# Nanobody side chains at an acidic antitoxin surface

The site on this bacterial type II prevent-host-death family antitoxin posed a mixed chemical problem. Aspartates and a glutamate lay among hydrophobic side chains, exposed strand backbone and an arginine, so a binder had to cover nonpolar surface while accommodating the charges around it.

Target sequence: MDQLEHAARRGQRVALSRRGSEFVVVALRVTAQDRHDVLIGRLPMTGEELTFRLDQIDSFQVVG

Starting nanobody: QVQLVESGGGVVQPGRSLRLSCAASGFGGIIENMGWYRQAPGKQRELVARIKRYSGEANYADSVKGRFTISRDNSKNTMYLQMNSLKPEDTAVYYCAARALYSGSRPKEHWGQGTQVTVSS

Here is the predicted structure of the unmutated complex.
């Protein structure tokens, strides 16, 4: 089981860099959307769901 | 231990078909895409076909469009390249490659050892 899918199943937070911008989100799922592979995450403070294309992620760290 | 193992290469006559397989194992990260690259003697390695893990979105080099089809079998963690209407220009070493994302590090590219495809009369 890969680390990102595992984080999503457990509702863990992930710190990631997307094209130089940094985010911390609760991982929700890794899935397909509009011909892209994406991570769906939720901002802890607002509850807003964000979509991150896997091919645009520079790095990530599972943080809990 | 990450491994990409190619199979299915060989010597065939022009106009015939071959099917390459790439079995992937030992990945602790998430595979962002997998693909086939080829390198003929004296030429740069070039992308042949690439496929995304979840969406299945595929991209092809212009030189192989309509003749080659990339596909995957997620249950076996195996990728395939169906090569139809082979031409002498397709002669090359074909490499399986994968780009994976890992927690705490930059994305990594993994390469197989390659399998020879020779199209000759």
């Amino acid at each position: 089981m890969d680390q990102l899918e595992h984080a999503a199943r457990r509702g863990q937070r992930v710190a990631l860099s997307r094209r130089g911008s940094e985010f911390v989100v609760v991982a929700l799922r890794v899935t397909a959307q509009d011909r892209h592979d994406v991570l769906i995450g939720r901002l802890p403070m607002t509850g807003e769901e964000l979509t991150f294309r896997l091919d645009q992620i520079d790095s990530f760290q599972v943080v809990g | 231990q990450v491994q990409l193992v190619e199979s299915g290469g060989g010597v065939v006559q022009p106009g015939r078909s071959l099917r390459l397989s790439c079995a992937a194992s030992g990945f602790g990260g998430i595979i962002e895409n997998m693909g086939w690259y080829r390198q003929a003697p004296g030429k740069q390695r070039e992308l042949v076909a690439r496929i995304k893990r979840y969406s299945g979105e595929a991209n092809y080099a212009d030189s192989v469009k309509g003749r080659f089809t990339i596909s995957r079998d997620n249950s076996k963690n195996t990728m395939y390249l169906q090569m139809n209407s082979l031409k002498p220009e397709d002669t090359a070493v074909y490499y399986c490659a994968a780009r994976a994302l890992y927690s705490g590090s930059r994305p990594k590219e993994h390469w197989g050892q390659g399998t020879q495809v020779t199209v000759s009369s």

All structures were predicted, and every judgment of binding was computed from them rather than measured. Numbering runs sequentially along each chain, without an antibody scheme. Each design was built from, and compared with, the best so far, called the reference.

## Glutamate 57 to alanine

Glu57, in the binder's CDR2 loop, lay against target Arg35 and formed a salt bridge with it. The prediction for alanine was a probable gain in affinity. Ala57 still touched Arg35, and shedding a negative charge near an acidic target may have outweighed the lost bridge. This design became the reference.

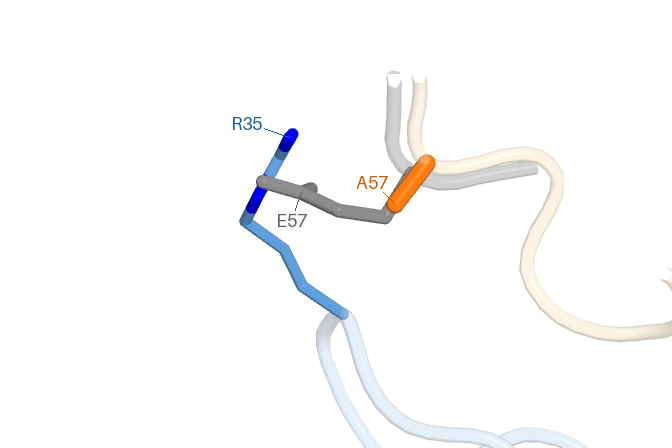
Glutamate 57 to alanine beside target Arg35, with the old side chain gray, the new one orange and the target blue. These views use one predicted model apiece and draw its polar contacts as dashes; a bond that most other predictions lack is treated as absent in the text.

## Proline 107 to alanine

Pro107 in CDR3 only grazed target Ile57 and Asp58. The alanine variant was expected to bind on par with the reference. Ala107 made a backbone hydrogen bond with Asp58, while binder Arg99 gained bonds to the backbone of target Leu54 and Ile57, and binder Gly104 to target Gln61. These additions brought no evident benefit, and proline stayed.

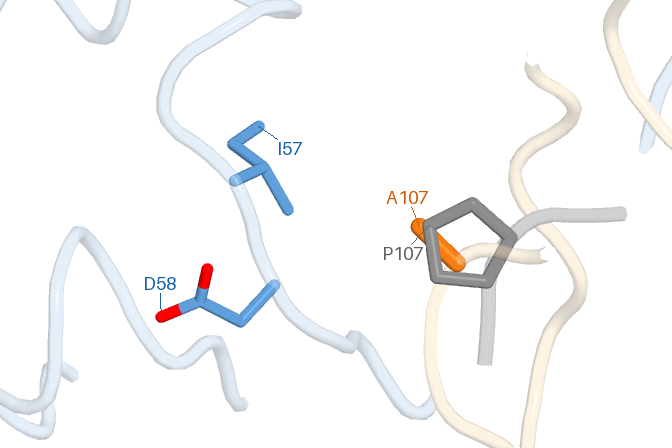
Proline 107 to alanine, with target Ile57 and Asp58.

## Glycine 28 to asparagine

Gly28 in CDR1 had only marginal contact with target Asp2 and Gln3 in the reference. Modelling suggested that asparagine enhanced recognition of the target. Asn28 formed a backbone-to-backbone hydrogen bond with Gln3, as glycine had in the starting design. A less flexible residue may have steadied that bond, and the mutation was carried forward.

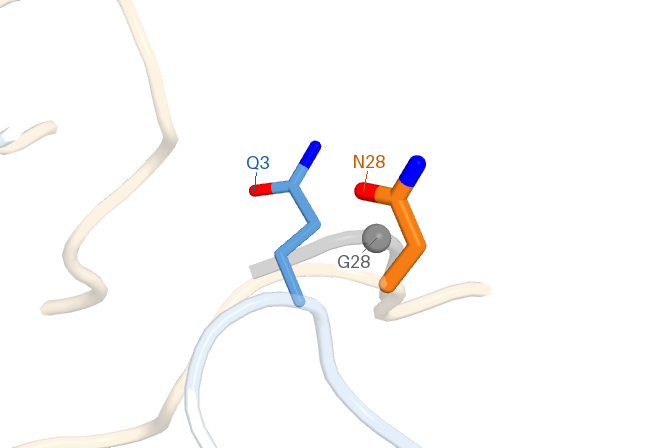
Glycine 28 to asparagine, with target Gln3.

## Serine 103 to glycine

Ser103 in CDR3 rested on target Phe60 and hydrogen-bonded to target Gln3 and the backbone of Val62. With glycine there, the binder was predicted to hold on far more loosely. Only the backbone bond to Gln3 survived, suggesting that the small hydroxyl side chain had anchored the loop to the target strand. Serine was retained.

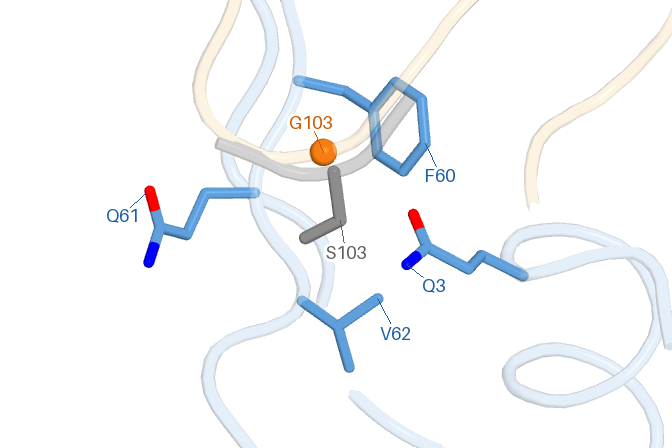
Serine 103 to glycine, with target Gln3, Phe60, Gln61 and Val62.

## Arginine 53 to lysine

Arg53 in CDR2 made a salt bridge with target Asp2 and a backbone hydrogen bond to target Asp37. The computed effect of lysine was improved target engagement. Lys53 made the same two interactions, so the contacts did not explain the gain. It joined the reference.

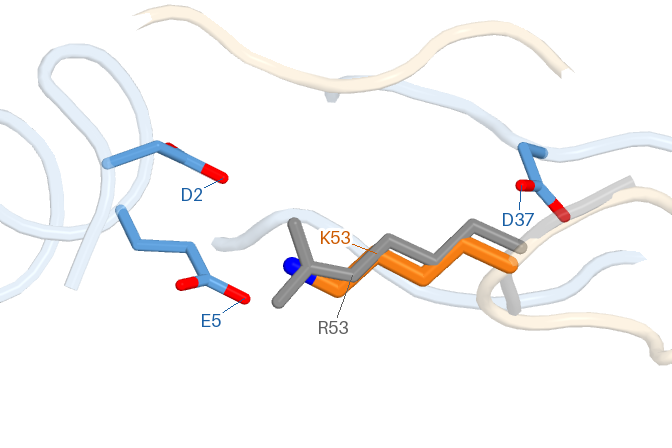
Arginine 53 to lysine, with target Asp2, Glu5 and Asp37.

## Proline 107 to asparagine

Binder Pro107 now sat against target Asp58. With asparagine, predicted binding went down sharply. Asn107 merely brushed target Ile57 and Asp58, and binder Ile30 lost contact with target Val30. Since alanine had been tolerated, the trouble probably came from asparagine itself more than from losing the ring. The reference was unchanged.

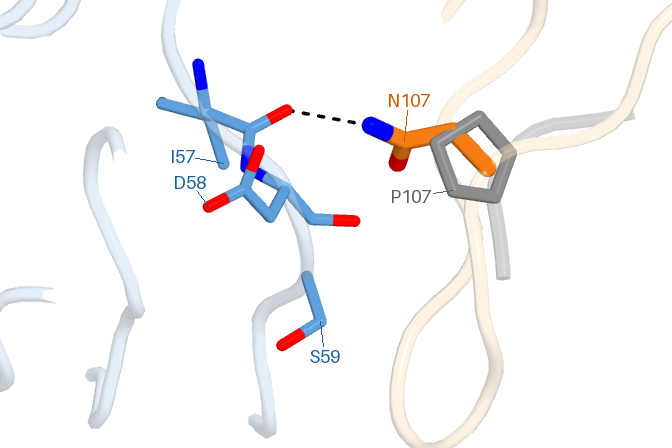
Proline 107 to asparagine, with target Ile57, Asp58 and Ser59.

## Alanine 57 to tyrosine

Binder Ala57 leaned on target Arg35. The modelled verdict on tyrosine was probably no real difference in affinity. Tyr57 kept that contact and added a hydrogen bond to Arg35, but binder Ala58 lost its backbone bond to the same residue. The two changes may have cancelled, and alanine stayed.

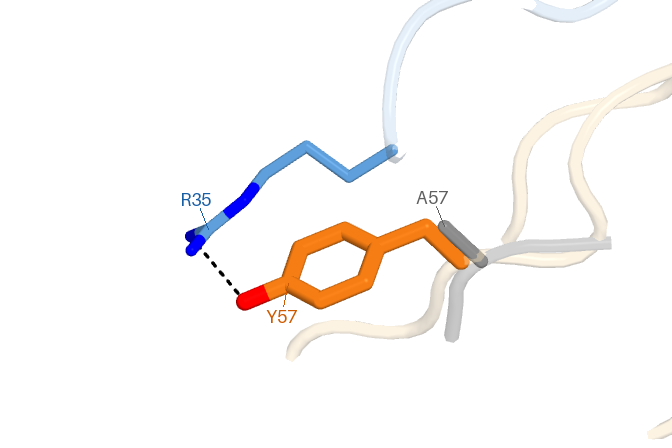
Alanine 57 to tyrosine, with target Arg35.

## Asparagine 59 to serine

Asn59 in CDR2 scarcely reached target Arg35. The serine variant was predicted to bind about as well as the reference. Ser59 had no consistent target contact, which suggested that this peripheral position contributed little with either residue. The mutation was not kept.

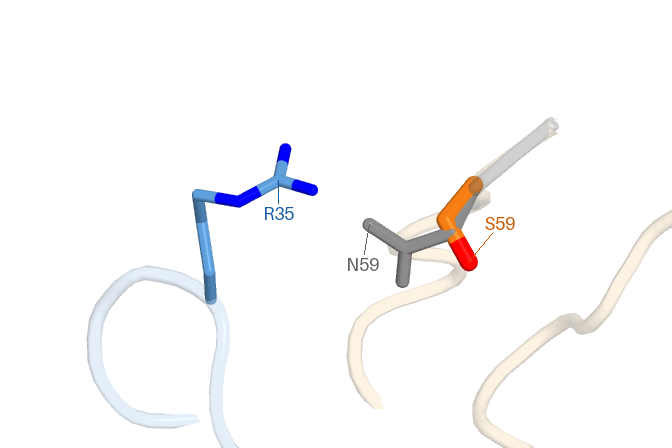
Asparagine 59 to serine, with target Arg35.

## Tyrosine 102 to asparagine

Tyr102 in CDR3 made only glancing contact with target Gln3 and Phe60. The model suggested that asparagine greatly hindered recognition. Asn102 was equally peripheral, but binder Ile30 came away from target Leu4, Val30 and Leu54, while binder Lys52 gained a bond to the backbone of target Arg35. The ring may have supported the arrangement of the binder's loops, and it was retained.

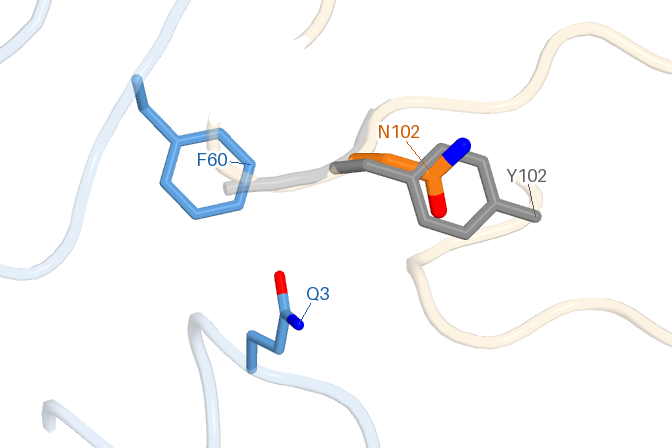
Tyrosine 102 to asparagine, with target Gln3 and Phe60.

## Tyrosine 102 to aspartate

The same binder tyrosine, skimming target Gln3 and Phe60, was next changed to aspartate. The binder's predicted hold was far looser than the reference's. Asp102 still hardly touched the target. Binder Asn28, Ile30 and Ser103 lost contacts with target Gln3, Val30 and Gln61 respectively, although binder Lys52 and Tyr54 gained hydrogen bonds. This again pointed to a structural role for the ring, so tyrosine stayed.

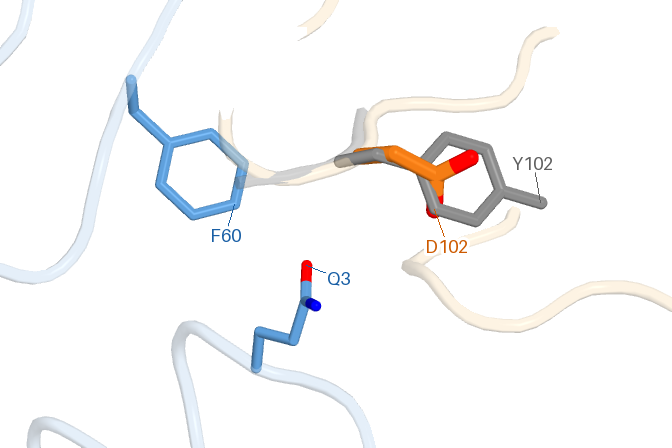
Tyrosine 102 to aspartate, with target Gln3 and Phe60.

## Glycine 29 to aspartate

Gly29 in CDR1 lay just within reach of target Asp2 and Gln3. Aspartate greatly reduced computed engagement. Asp29 pressed against Gln3, but binder Asn28 lost its bond there, and binder Leu101 and Ser103 lost contacts with target Ile57 and Gln61 respectively. Repulsion from Asp2 or the loss of glycine's backbone freedom could have been responsible. Glycine was kept.

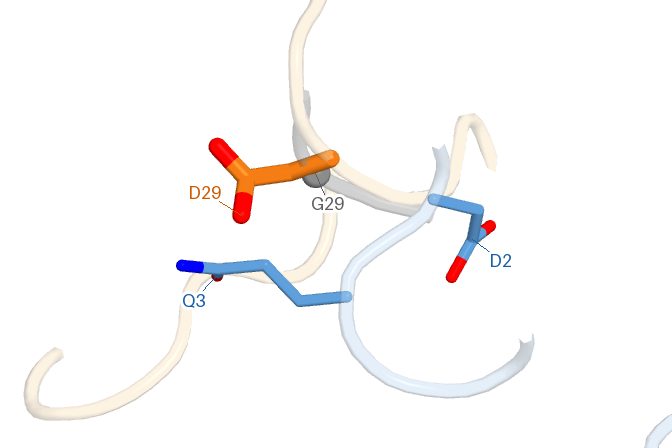
Glycine 29 to aspartate, with target Asp2 and Gln3.

## Glycine 29 to alanine, tyrosine 54 to phenylalanine and leucine 101 to aspartate

Binder Gly29 grazed target Asp2 and Gln3, and binder Leu101 covered target Ile57 and Phe60. Binder Tyr54 nestled among target Glu5, Val30, Thr31, Ala32 and Asp37. With all three mutated, predicted binding fell steeply. No reliable bound arrangement emerged, so new contacts could not be read. Placing a charge against hydrophobic residues was a plausible cause, but it was not isolated. The design was dropped.

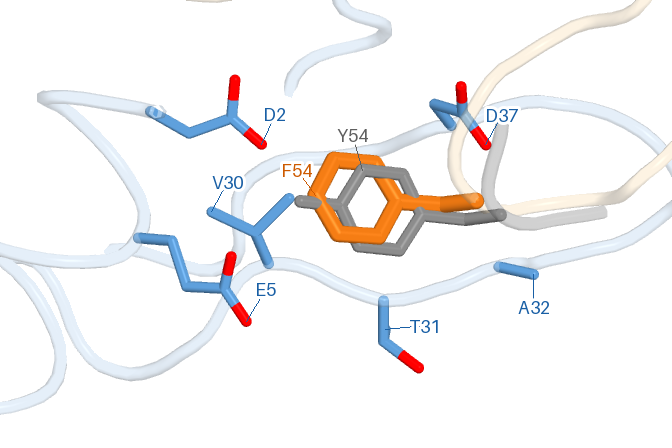
Tyrosine 54 to phenylalanine, with target Asp2, Glu5, Val30, Thr31, Ala32 and Asp37.

## Tyrosine 54 to asparagine

Besides its ring contacts, binder Tyr54 hydrogen-bonded to target Glu5 and, through its backbone, to target Asp37. The prediction for asparagine was a large loss in affinity. Asn54 added a hydrogen bond to Asp37 but no longer reached target Glu5, Val30, Thr31 or Ala32. A short polar side chain apparently could not replace the ring's broad coverage, and the reference stood.

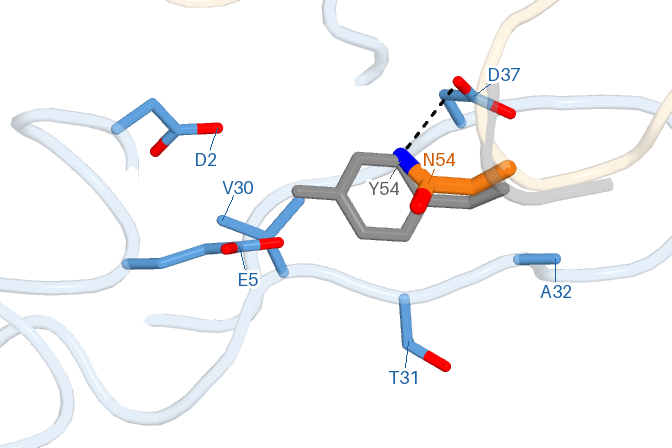
Tyrosine 54 to asparagine, with target Asp2, Glu5, Val30, Thr31, Ala32 and Asp37.

## Lysine 52 to arginine, leucine 101 to valine and proline 107 to asparagine

Binder Lys52 formed a salt bridge with target Asp55, while binder Leu101 met target Ile57 and Phe60, and binder Pro107 met target Asp58. The triple variant was expected to bind far more weakly than the reference. Its placement on the target was too uncertain to interpret. Asn107 had been damaging alone and might have sufficed here, leaving the other two mutations unjudged. None was carried forward.

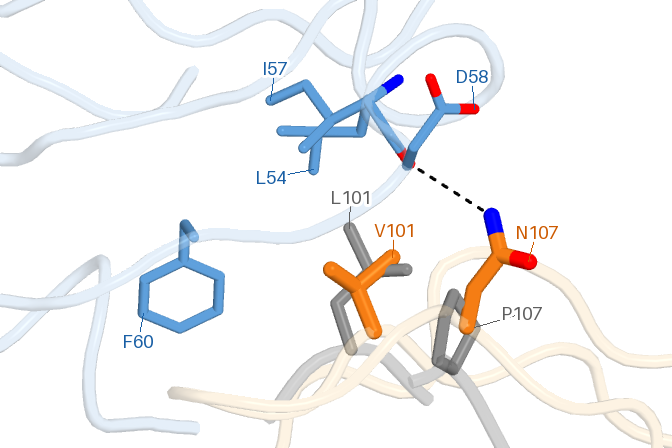
Leucine 101 to valine and proline 107 to asparagine, with target Leu54, Ile57, Asp58 and Phe60.

## Leucine 101 to phenylalanine

Leu101 in CDR3 lay across target Ile57 and Phe60. Modelling indicated that phenylalanine strongly hindered recognition. Phe101 touched the same pair, but binder Ile30 lost target Val30 and binder Tyr54 gained a bond to target Asp2. The bulkier ring may have shifted how the binder sat, so leucine remained.

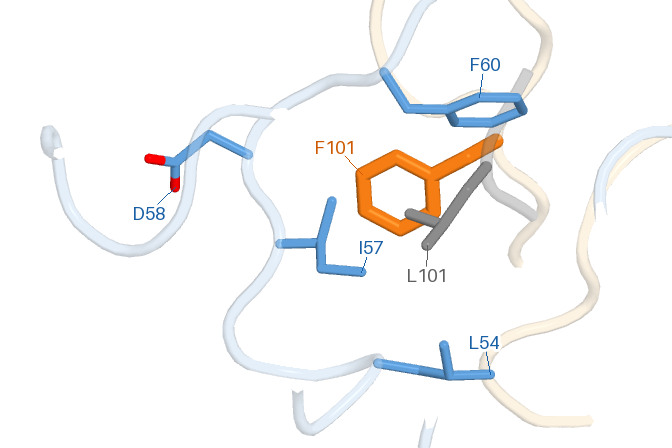
Leucine 101 to phenylalanine, with target Leu54, Ile57, Asp58 and Phe60.

## Glutamate 32 to valine

Glu32 in CDR1 contacted target Leu54 and Asp55, bringing two negative charges close together. With valine, the binder was predicted to hold on more loosely. Val32 kept both contacts without the repulsion, while binder Ser103 lost a hydrogen bond to target Gln61. The local contacts did not explain the decline, and glutamate stayed.

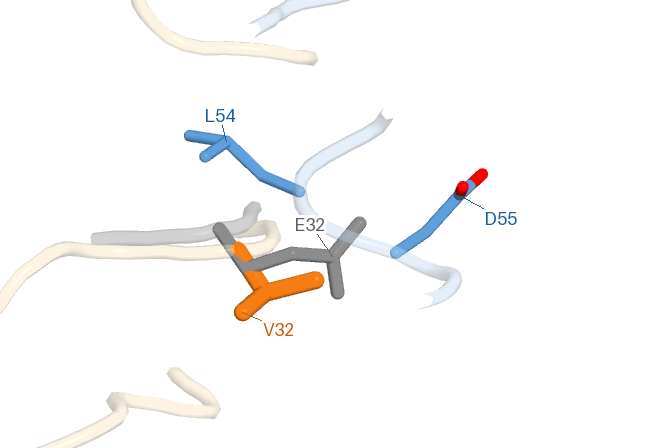
Glutamate 32 to valine, with target Leu54 and Asp55.

## Asparagine 28 to threonine, isoleucine 30 to valine and tyrosine 54 to phenylalanine

Binder Asn28 bonded to the backbone of target Gln3, and binder Ile30 touched target Asp2, Leu4, Val30 and Leu54. Binder Tyr54 occupied its patch, hydrogen-bonded to target Glu5. With the three mutations together, predicted binding went up, and this design became the reference.

Thr28 kept the backbone bond, and binder Val30 touched target Asp2, Leu4 and Phe60. Phe54 preserved the ring contacts and the backbone bond to target Asp37 but lost the bond to Glu5, while binder Lys53 lost its salt bridge with target Asp2. No single mutation could be credited, although the tyrosine hydroxyl appeared dispensable in this setting.

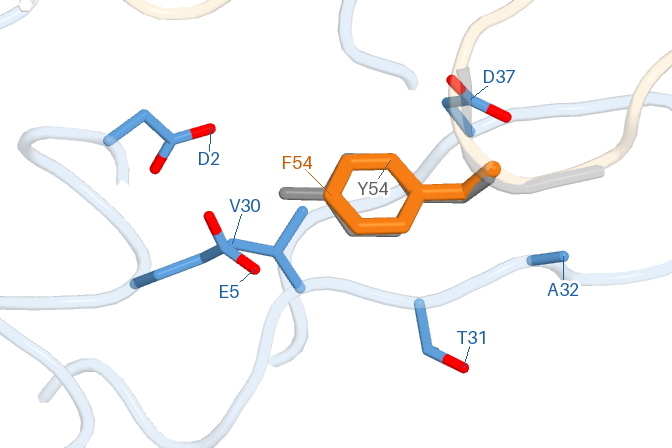
Tyrosine 54 to phenylalanine, with target Asp2, Glu5, Val30, Thr31, Ala32 and Asp37.

## The resulting design and the target's preferences

That last design was the best overall and was predicted to bind far better than the start. It differed from the start in carrying Thr28, Val30, Lys53, Phe54 and Ala57.

Final nanobody: QVQLVESGGGVVQPGRSLRLSCAASGFTGVIENMGWYRQAPGKQRELVARIKKFSGAANYADSVKGRFTISRDNSKNTMYLQMNSLKPEDTAVYYCAARALYSGSRPKEHWGQGTQVTVSS

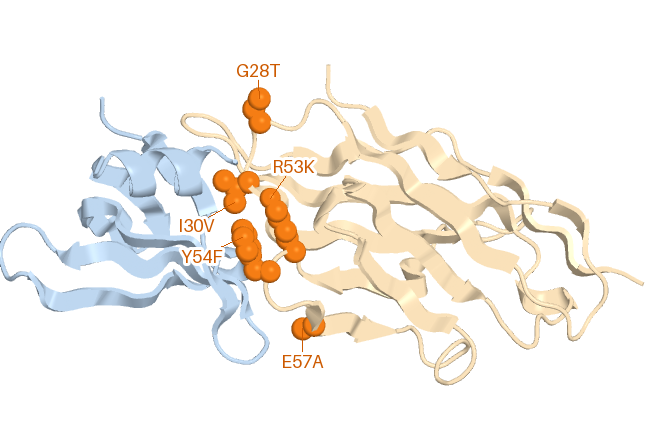
The final complex, with the target pale blue, the binder pale orange and the side chains that differ from the start as orange spheres.

In CDR2, the predictions favored an aromatic ring at position 54, spread over target Glu5, Val30, Thr31, Ala32 and Asp37. They preferred lysine to arginine at binder position 53 and an uncharged residue at 57. Binder Ser55 bonded to target Arg35 and Asp37, and binder Lys52 paired with target Asp55, though neither was tested alone.

In CDR3, they favored leucine at 101 against target Ile57 and Phe60, serine at 103 to reach the target's strand backbone, and tyrosine at 102 despite its slight direct contact. The preferred CDR1 combined a backbone bond from Thr28 or Asn28 with Gly29, an aliphatic residue at 30 and Glu32.

The predictions argued against aspartate at binder position 29, short polar replacements for the rings at 54 and 102, phenylalanine at 101, glycine at 103, asparagine at 107 and, less strongly, valine at 32. Extra hydrogen bonds were a poor guide to improvement, and preserving the fit of the nonpolar side chains and the backbone anchors appeared to matter more.